# Reading a minibinder interface on an EAL domain protein

The target is an EAL domain-containing protein from Enterobacteriaceae, and the sequence used here may be just one domain of it. The binding site combines a helical face, an adjacent β-strand and nearby loops.

Target sequence: EFGLSSRVDQWVIEHTLAFMDTHRRALPGLRLAINLSPVTLSRSQFPQEVEALLQTYNIEPWQIIFELTENYALSNPELVCQTLEHLRALGCRVAIDDFATGYASYARLKT

The starting minibinder, 69 residues long: MELIFKFPNFSLIYDDSDEEEAERVIKLAKELLKSLASKAKDFNDDLSEMFKKALSDADDGFHFFYIPD

Every structure here is modeled, and every verdict on binding is a prediction from those models, not a measurement.

At the start, the binder's second strand pairs with the target's strand: binder N9, S11 and I13 make backbone hydrogen bonds to target N35, A33 and R31. The binder's helices cover the target's helical face around W11 and F19, while its C-terminal loop reaches target Y106 and R108. Each mutant is compared with the parent sequence, meaning the best design up to that point.

## The first strand, second helix and C-terminal loop

The first mutant is F5Y/F64Y, which adds a hydroxyl to each ring. Binder F5, in the first strand, has no stable contact with the target, while F64, in the C-terminal loop, lies against target R108. Following F5Y/F64Y, the binder is predicted to bind about as strongly as before. Neither tyrosine settles on the target, and elsewhere binder L28 picks up target H23. The R108 contact looks dispensable, and the parent sequence stays.

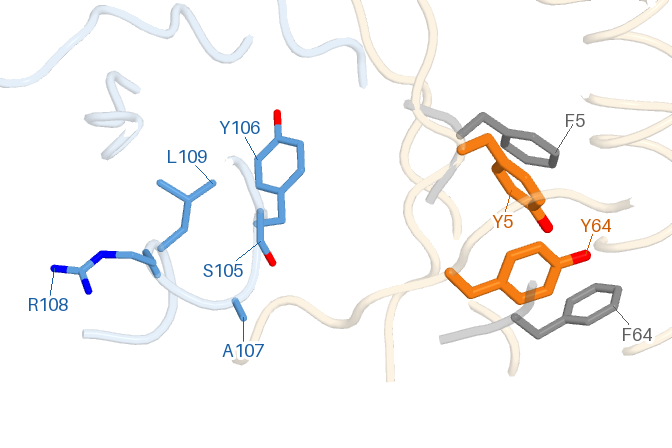
F64Y and F5Y are shown with target S105, Y106, A107, R108 and L109, with old side chains in gray, new ones in orange and target residues in blue. Throughout, dashed lines are the polar contacts of just the one model drawn; the text goes by what most predictions agree on, which may be fewer bonds.

F7W enlarges a first-strand ring that has no lasting partner on the target. In terms of predicted binding, it makes the binder inferior to the parent sequence. The tryptophan finds no partner either. Binder P8 gains a backbone hydrogen bond to target N35, but binder N9 loses its contact with target V12, so the extra bulk may disturb the neighboring turn.

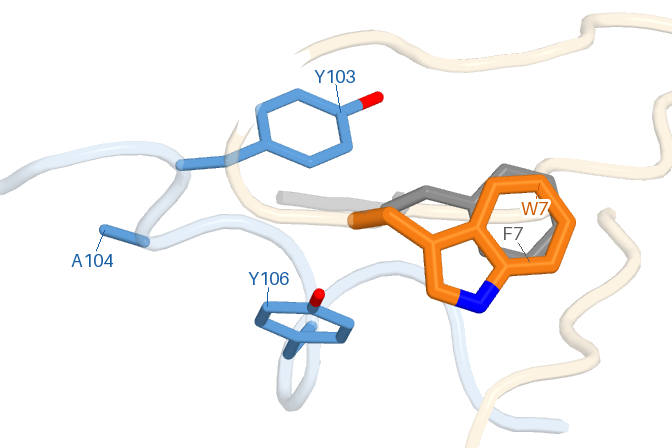
F7W is shown with target Y103, A104 and Y106.

F64P replaces the ring resting on target R108 with proline, which restricts the backbone. With F64P, the modeled hold on the target is essentially unchanged. The proline sits against target Y106, and binder F62 meets target A104 and S105. The loop seems to trade one arrangement for another of similar value.

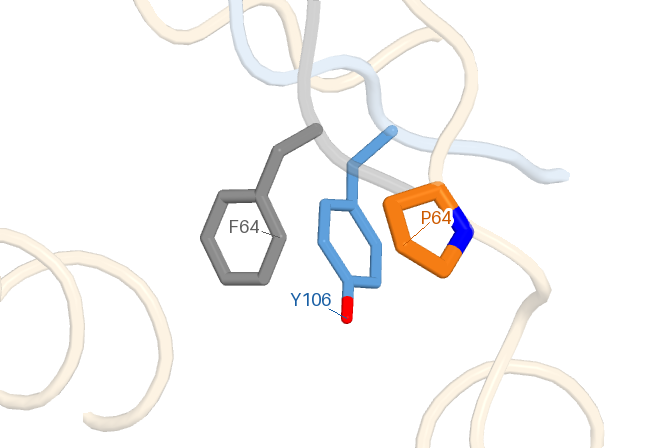
F64P is shown with target Y106, with the old binder laid onto the new pose.

E2N removes the charge from a first-strand residue that forms a salt bridge with target R31. Following E2N, the binder is expected to bind about as well as before. The asparagine makes no persistent contact. Salt bridges exposed to water often contribute little, which may be the case here.

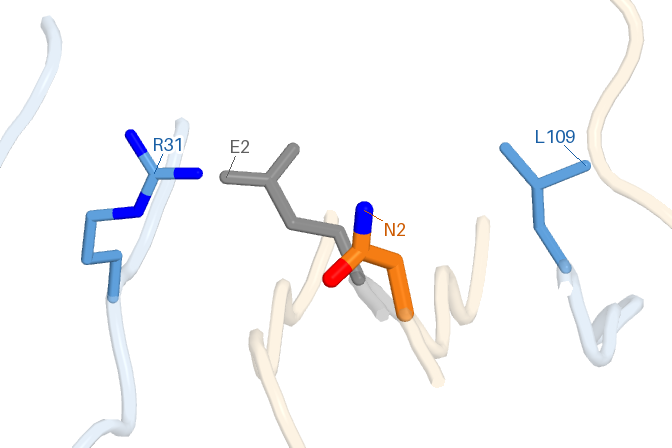
E2N is shown with target R31 and L109.

F51V/F64Y changes binder F51, which reaches from the second helix to target W11, along with the loop ring on target R108. In terms of predicted binding, this mutant is far inferior to the parent sequence. The valine loses W11 and the tyrosine only grazes target R108 and L109, although binder L36 gains target H15. Since F64Y is tolerated alongside F5Y, suspicion falls on F51V, which could leave a gap beside target W11 or within the binder. It is not tested alone, however.

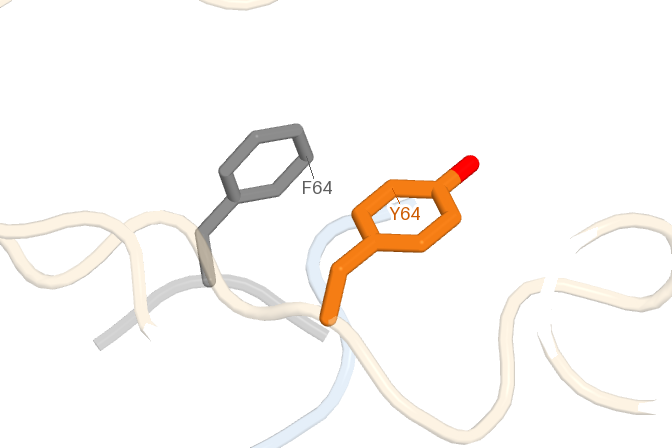
F64Y is shown with the old binder laid onto the new pose and no target residue near enough to draw.

H63G strips the side chain from a loop position with no stable target contact. With H63G, the computed hold stays about the same. Glycine makes no contact either. Binder N9 slips off target V12, which suggests that losing this contact need not be costly by itself.

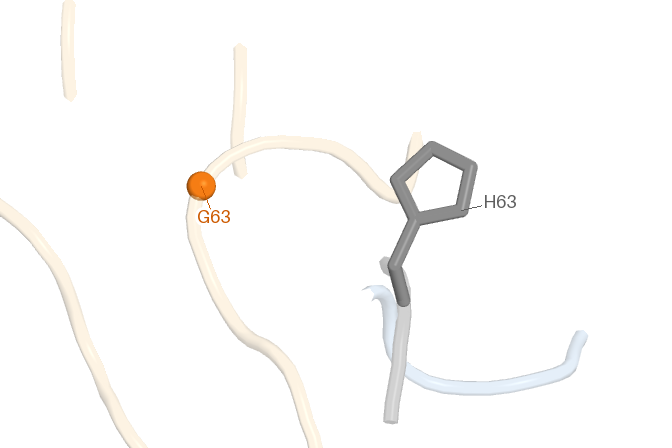
H63G is shown with the old binder overlaid on the new pose and no target residue within drawing range.

A54L enlarges a second-helix residue that does not engage the target. Following A54L, the binder is predicted to bind more weakly. The leucine gains no partner, and binder N9 again loses target V12. These contacts do not really explain the drop, though crowding within the binder is possible.

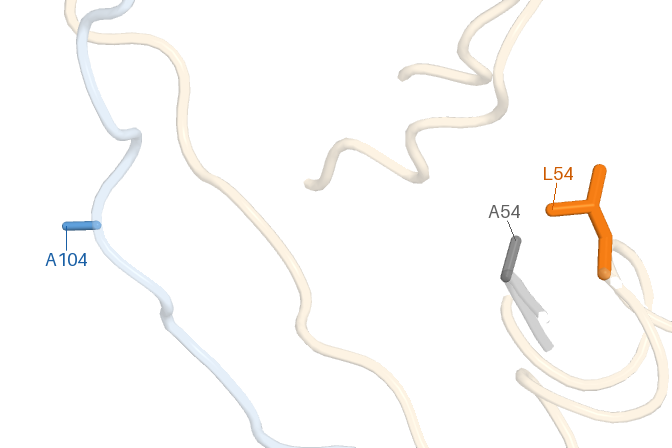
A54L is shown with target A104.

## The hydrophobic center and its flanking loop

F10M alters a second-strand residue nestled among target V12, T16 and L32, between helix and strand. In terms of predicted binding, it leaves the binder inferior to the parent sequence. Methionine keeps those partners and adds target I34, but binder N9 loses target V12 and binder F51 loses target W11. A flat, rigid ring probably fills this hollow better than a flexible chain, even one that reaches further.

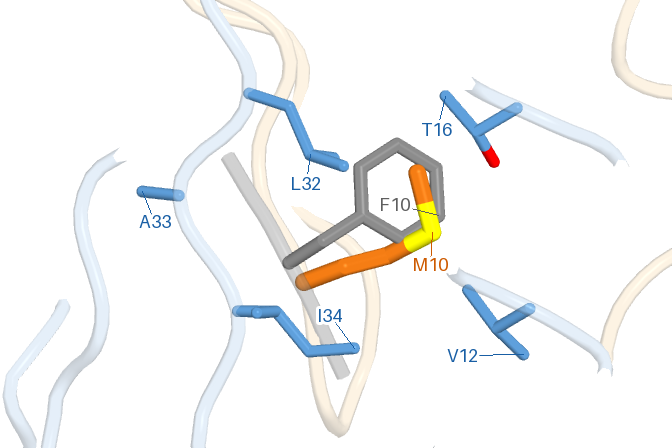
F10M is shown with target V12, T16, L32, A33 and I34.

M1F/F43L changes the binder's first residue, which has no regular target contact, and first-helix F43, which covers target R7, V8 and W11. With this pair, the modeled hold loosens sharply. The new F1 finds no partner, and L43 keeps V8 and W11 but loses R7. Binder L36 gains target H15, while binder N9 loses target V12. Thinner coverage of the target helix could contribute, but the two substitutions cannot be separated here.

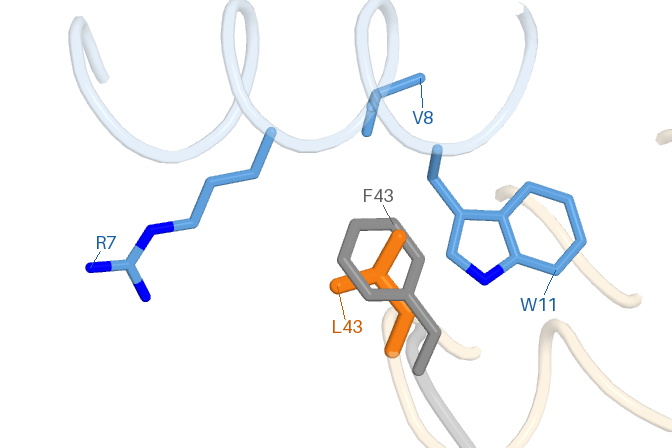
F43L is shown with target R7, V8 and W11.

F64D/F65V removes the loop rings that lean on target R108 and Y106, respectively. Following these substitutions, predicted binding is about as strong as before. The aspartate just brushes Y106, the valine still rests against it, and binder E2 gains a backbone hydrogen bond with target L109. Apparently neither position needs to be aromatic.

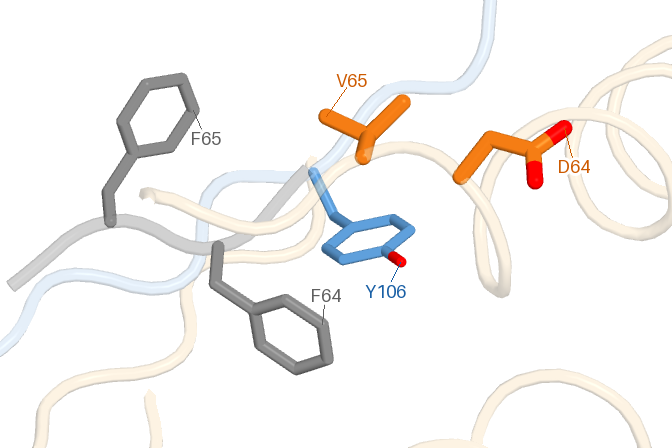
F65V and F64D are shown with target Y106, with the old binder laid onto the new pose.

Y66F takes the hydroxyl off a loop residue that only skims target R108, L109 and K110. In terms of expected binding, the mutant is on par with the parent sequence. The phenylalanine has no lasting contact, so those glancing interactions probably matter little.

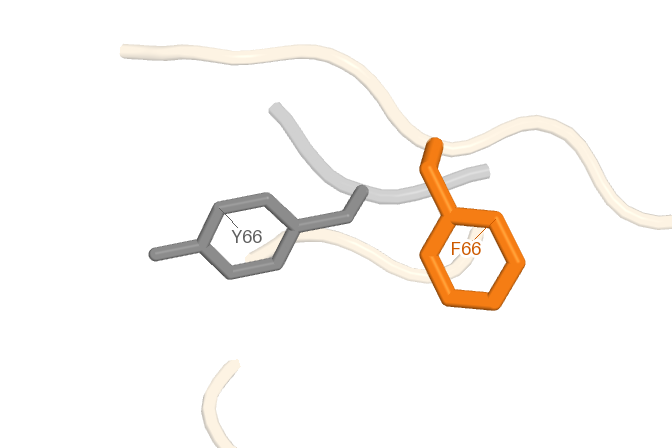
Y66F is shown with the old binder superposed on the new pose and no target residue close enough to draw.

## The first helix and the paired strand

L28F/L36R changes two first-helix leucines: L28 touches target L27, and L36 touches target W11. With L28F/L36R, the predicted hold loosens greatly. The phenylalanine spreads over target H23, A26 and L27, while the arginine lies along target W11 and H15 and hydrogen bonds to the H15 backbone. Meanwhile binder N9 loses target V12, and binder F10 loses target T16. Burying a charge beside W11 could be costly, or the larger side chains could unseat the binder's strand. Either substitution may be responsible.

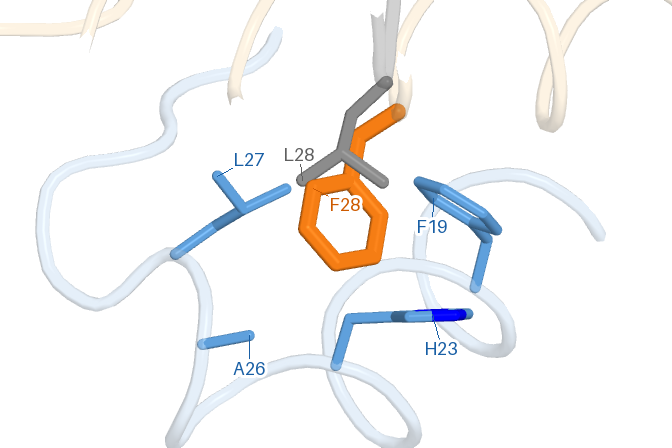
L28F is shown with target F19, H23, A26 and L27.

N9K/L12M is made on what is still the starting design. Binder N9, in the turn before the second strand, touches target V12 and pairs with the backbone of target N35, while binder L12 rests on target L30. Following N9K/L12M, the binder is predicted to bind more strongly, and this mutant becomes the parent sequence.

The lysine keeps the old contacts, extends to target V8 and forms a salt bridge with target D9. The methionine stays on target L30, and binder F10 loses target L32. Lysine plausibly suits this spot because its hydrocarbon stem can lie along the valines while its charged tip meets the aspartate. That is the more visible explanation, but L12M may share the credit.

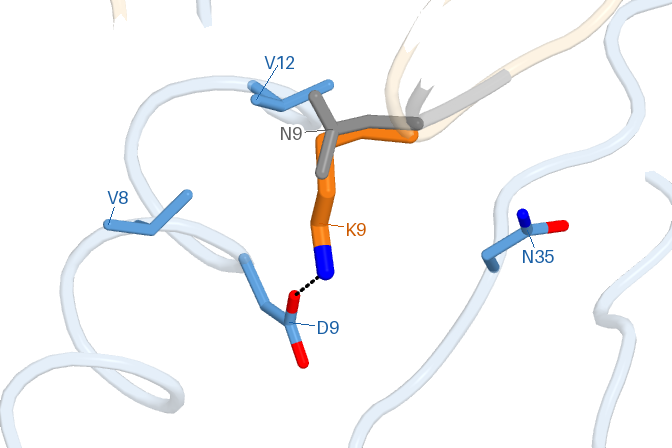
N9K is shown with target V8, D9, V12 and N35.

K39D/F65V reverses the charge of a first-helix residue lying on target W11 and shrinks the loop residue on target Y106. In terms of predicted binding, the result is level with the parent sequence, so neither substitution is kept. The aspartate touches target W11 and H15, binder L36 also gains H15, and the valine loses Y106. A positive charge seems unnecessary at binder position 39.

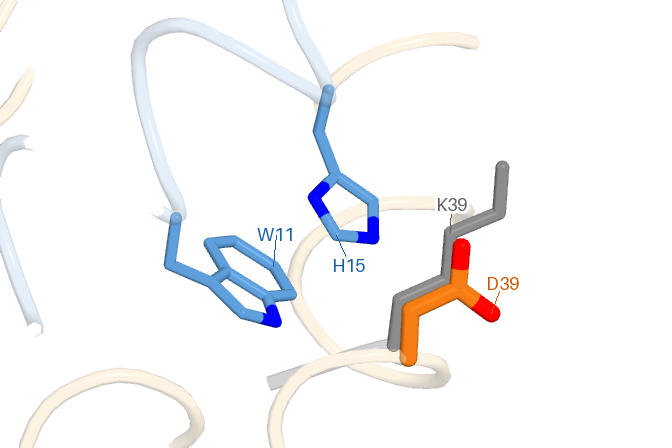
K39D is shown with target W11 and H15.

A29M lengthens a first-helix side chain that has no stable contact with the target. With A29M, the modeled hold tightens, and the substitution joins N9K/L12M in the parent sequence. The methionine reaches target F19. Elsewhere, binder K9 adds a hydrogen bond to the backbone of target N35, binder F10 regains target L32, and binder M12 meets target T16. The longer nonpolar chain probably fills space that alanine leaves empty, and may help the paired strand settle.

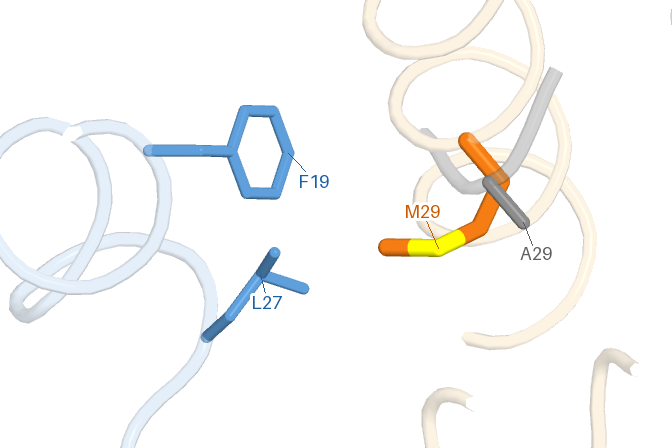
A29M is shown with target F19 and L27.

F43L now appears alone, replacing the ring that covers target R7, V8 and W11. Following F43L, the binder is expected to bind about as strongly as before, and the parent sequence stays. This time leucine keeps all those partners, and binder F51 gains target W11. So position 43 does not need a ring in this background. The large drop with M1F/F43L could reflect M1F, the combination or the different parent sequence.

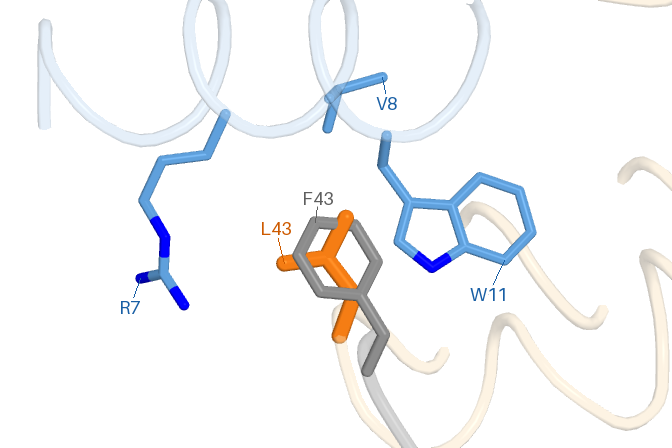
F43L is shown beside target R7, V8 and W11.

F10Y/S11D changes neighbors in the second strand. Binder F10 now sits among target V12, T16, L32 and I34, and S11 pairs with the backbone of target A33. In terms of predicted binding, the mutant is far inferior to the parent sequence. The pose shifts, and the tyrosine retains only V12 and I34. The aspartate keeps the backbone bond but brings its negative charge close to target E67. Binder K9 loses target V12, while binder M12 gains target M20. A hydroxyl in a nonpolar hollow and repulsion between like charges are both plausible causes.

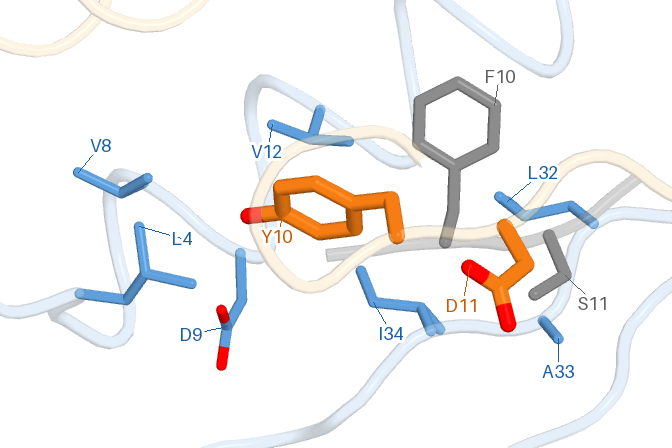
F10Y and S11D are shown with target L4, V8, D9, V12, L32, A33 and I34.

## The interface as a whole

The best design carries N9K/L12M/A29M. It is predicted to bind far better than the starting design, and its interface is modeled with confidence.

Final sequence: MELIFKFPKFSMIYDDSDEEEAERVIKLMKELLKSLASKAKDFNDDLSEMFKKALSDADDGFHFFYIPD

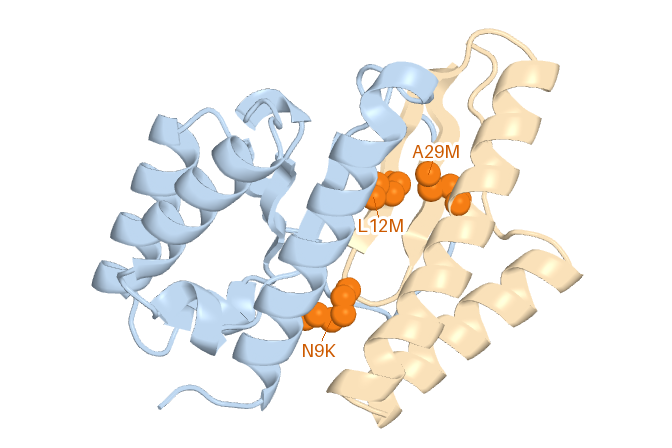
The whole final complex is shown with the target in pale blue, the binder in pale orange and the side chains that differ from the start as orange spheres.

The predictions favor a binder that pairs its backbone with target R31, A33 and N35 and fills the space beside that strand with nonpolar side chains. At binder position 10, phenylalanine fares best among the residues tried. Lysine at 9, within reach of target D9, is favored together with methionine at 12. On the first helix, methionine at 29 against target F19 is the one gain traced to a single substitution.

The models also favor hydrophobic cover around target V8 and W11, supplied by binder positions 36, 40, 43 and 47, with either phenylalanine or leucine serving at 43 in the final background. The charges at binder positions 2 and 39 and the loop side chains from 63 to 66 appear much less demanding.

The predictions argue against extra bulk at binder positions 7 and 54. With less certainty, because each comes from a paired substitution, they also discourage a hydroxyl at 10, an acid at 11 near target E67, arginine at 36, phenylalanine at 1 or 28, and a small side chain at 51.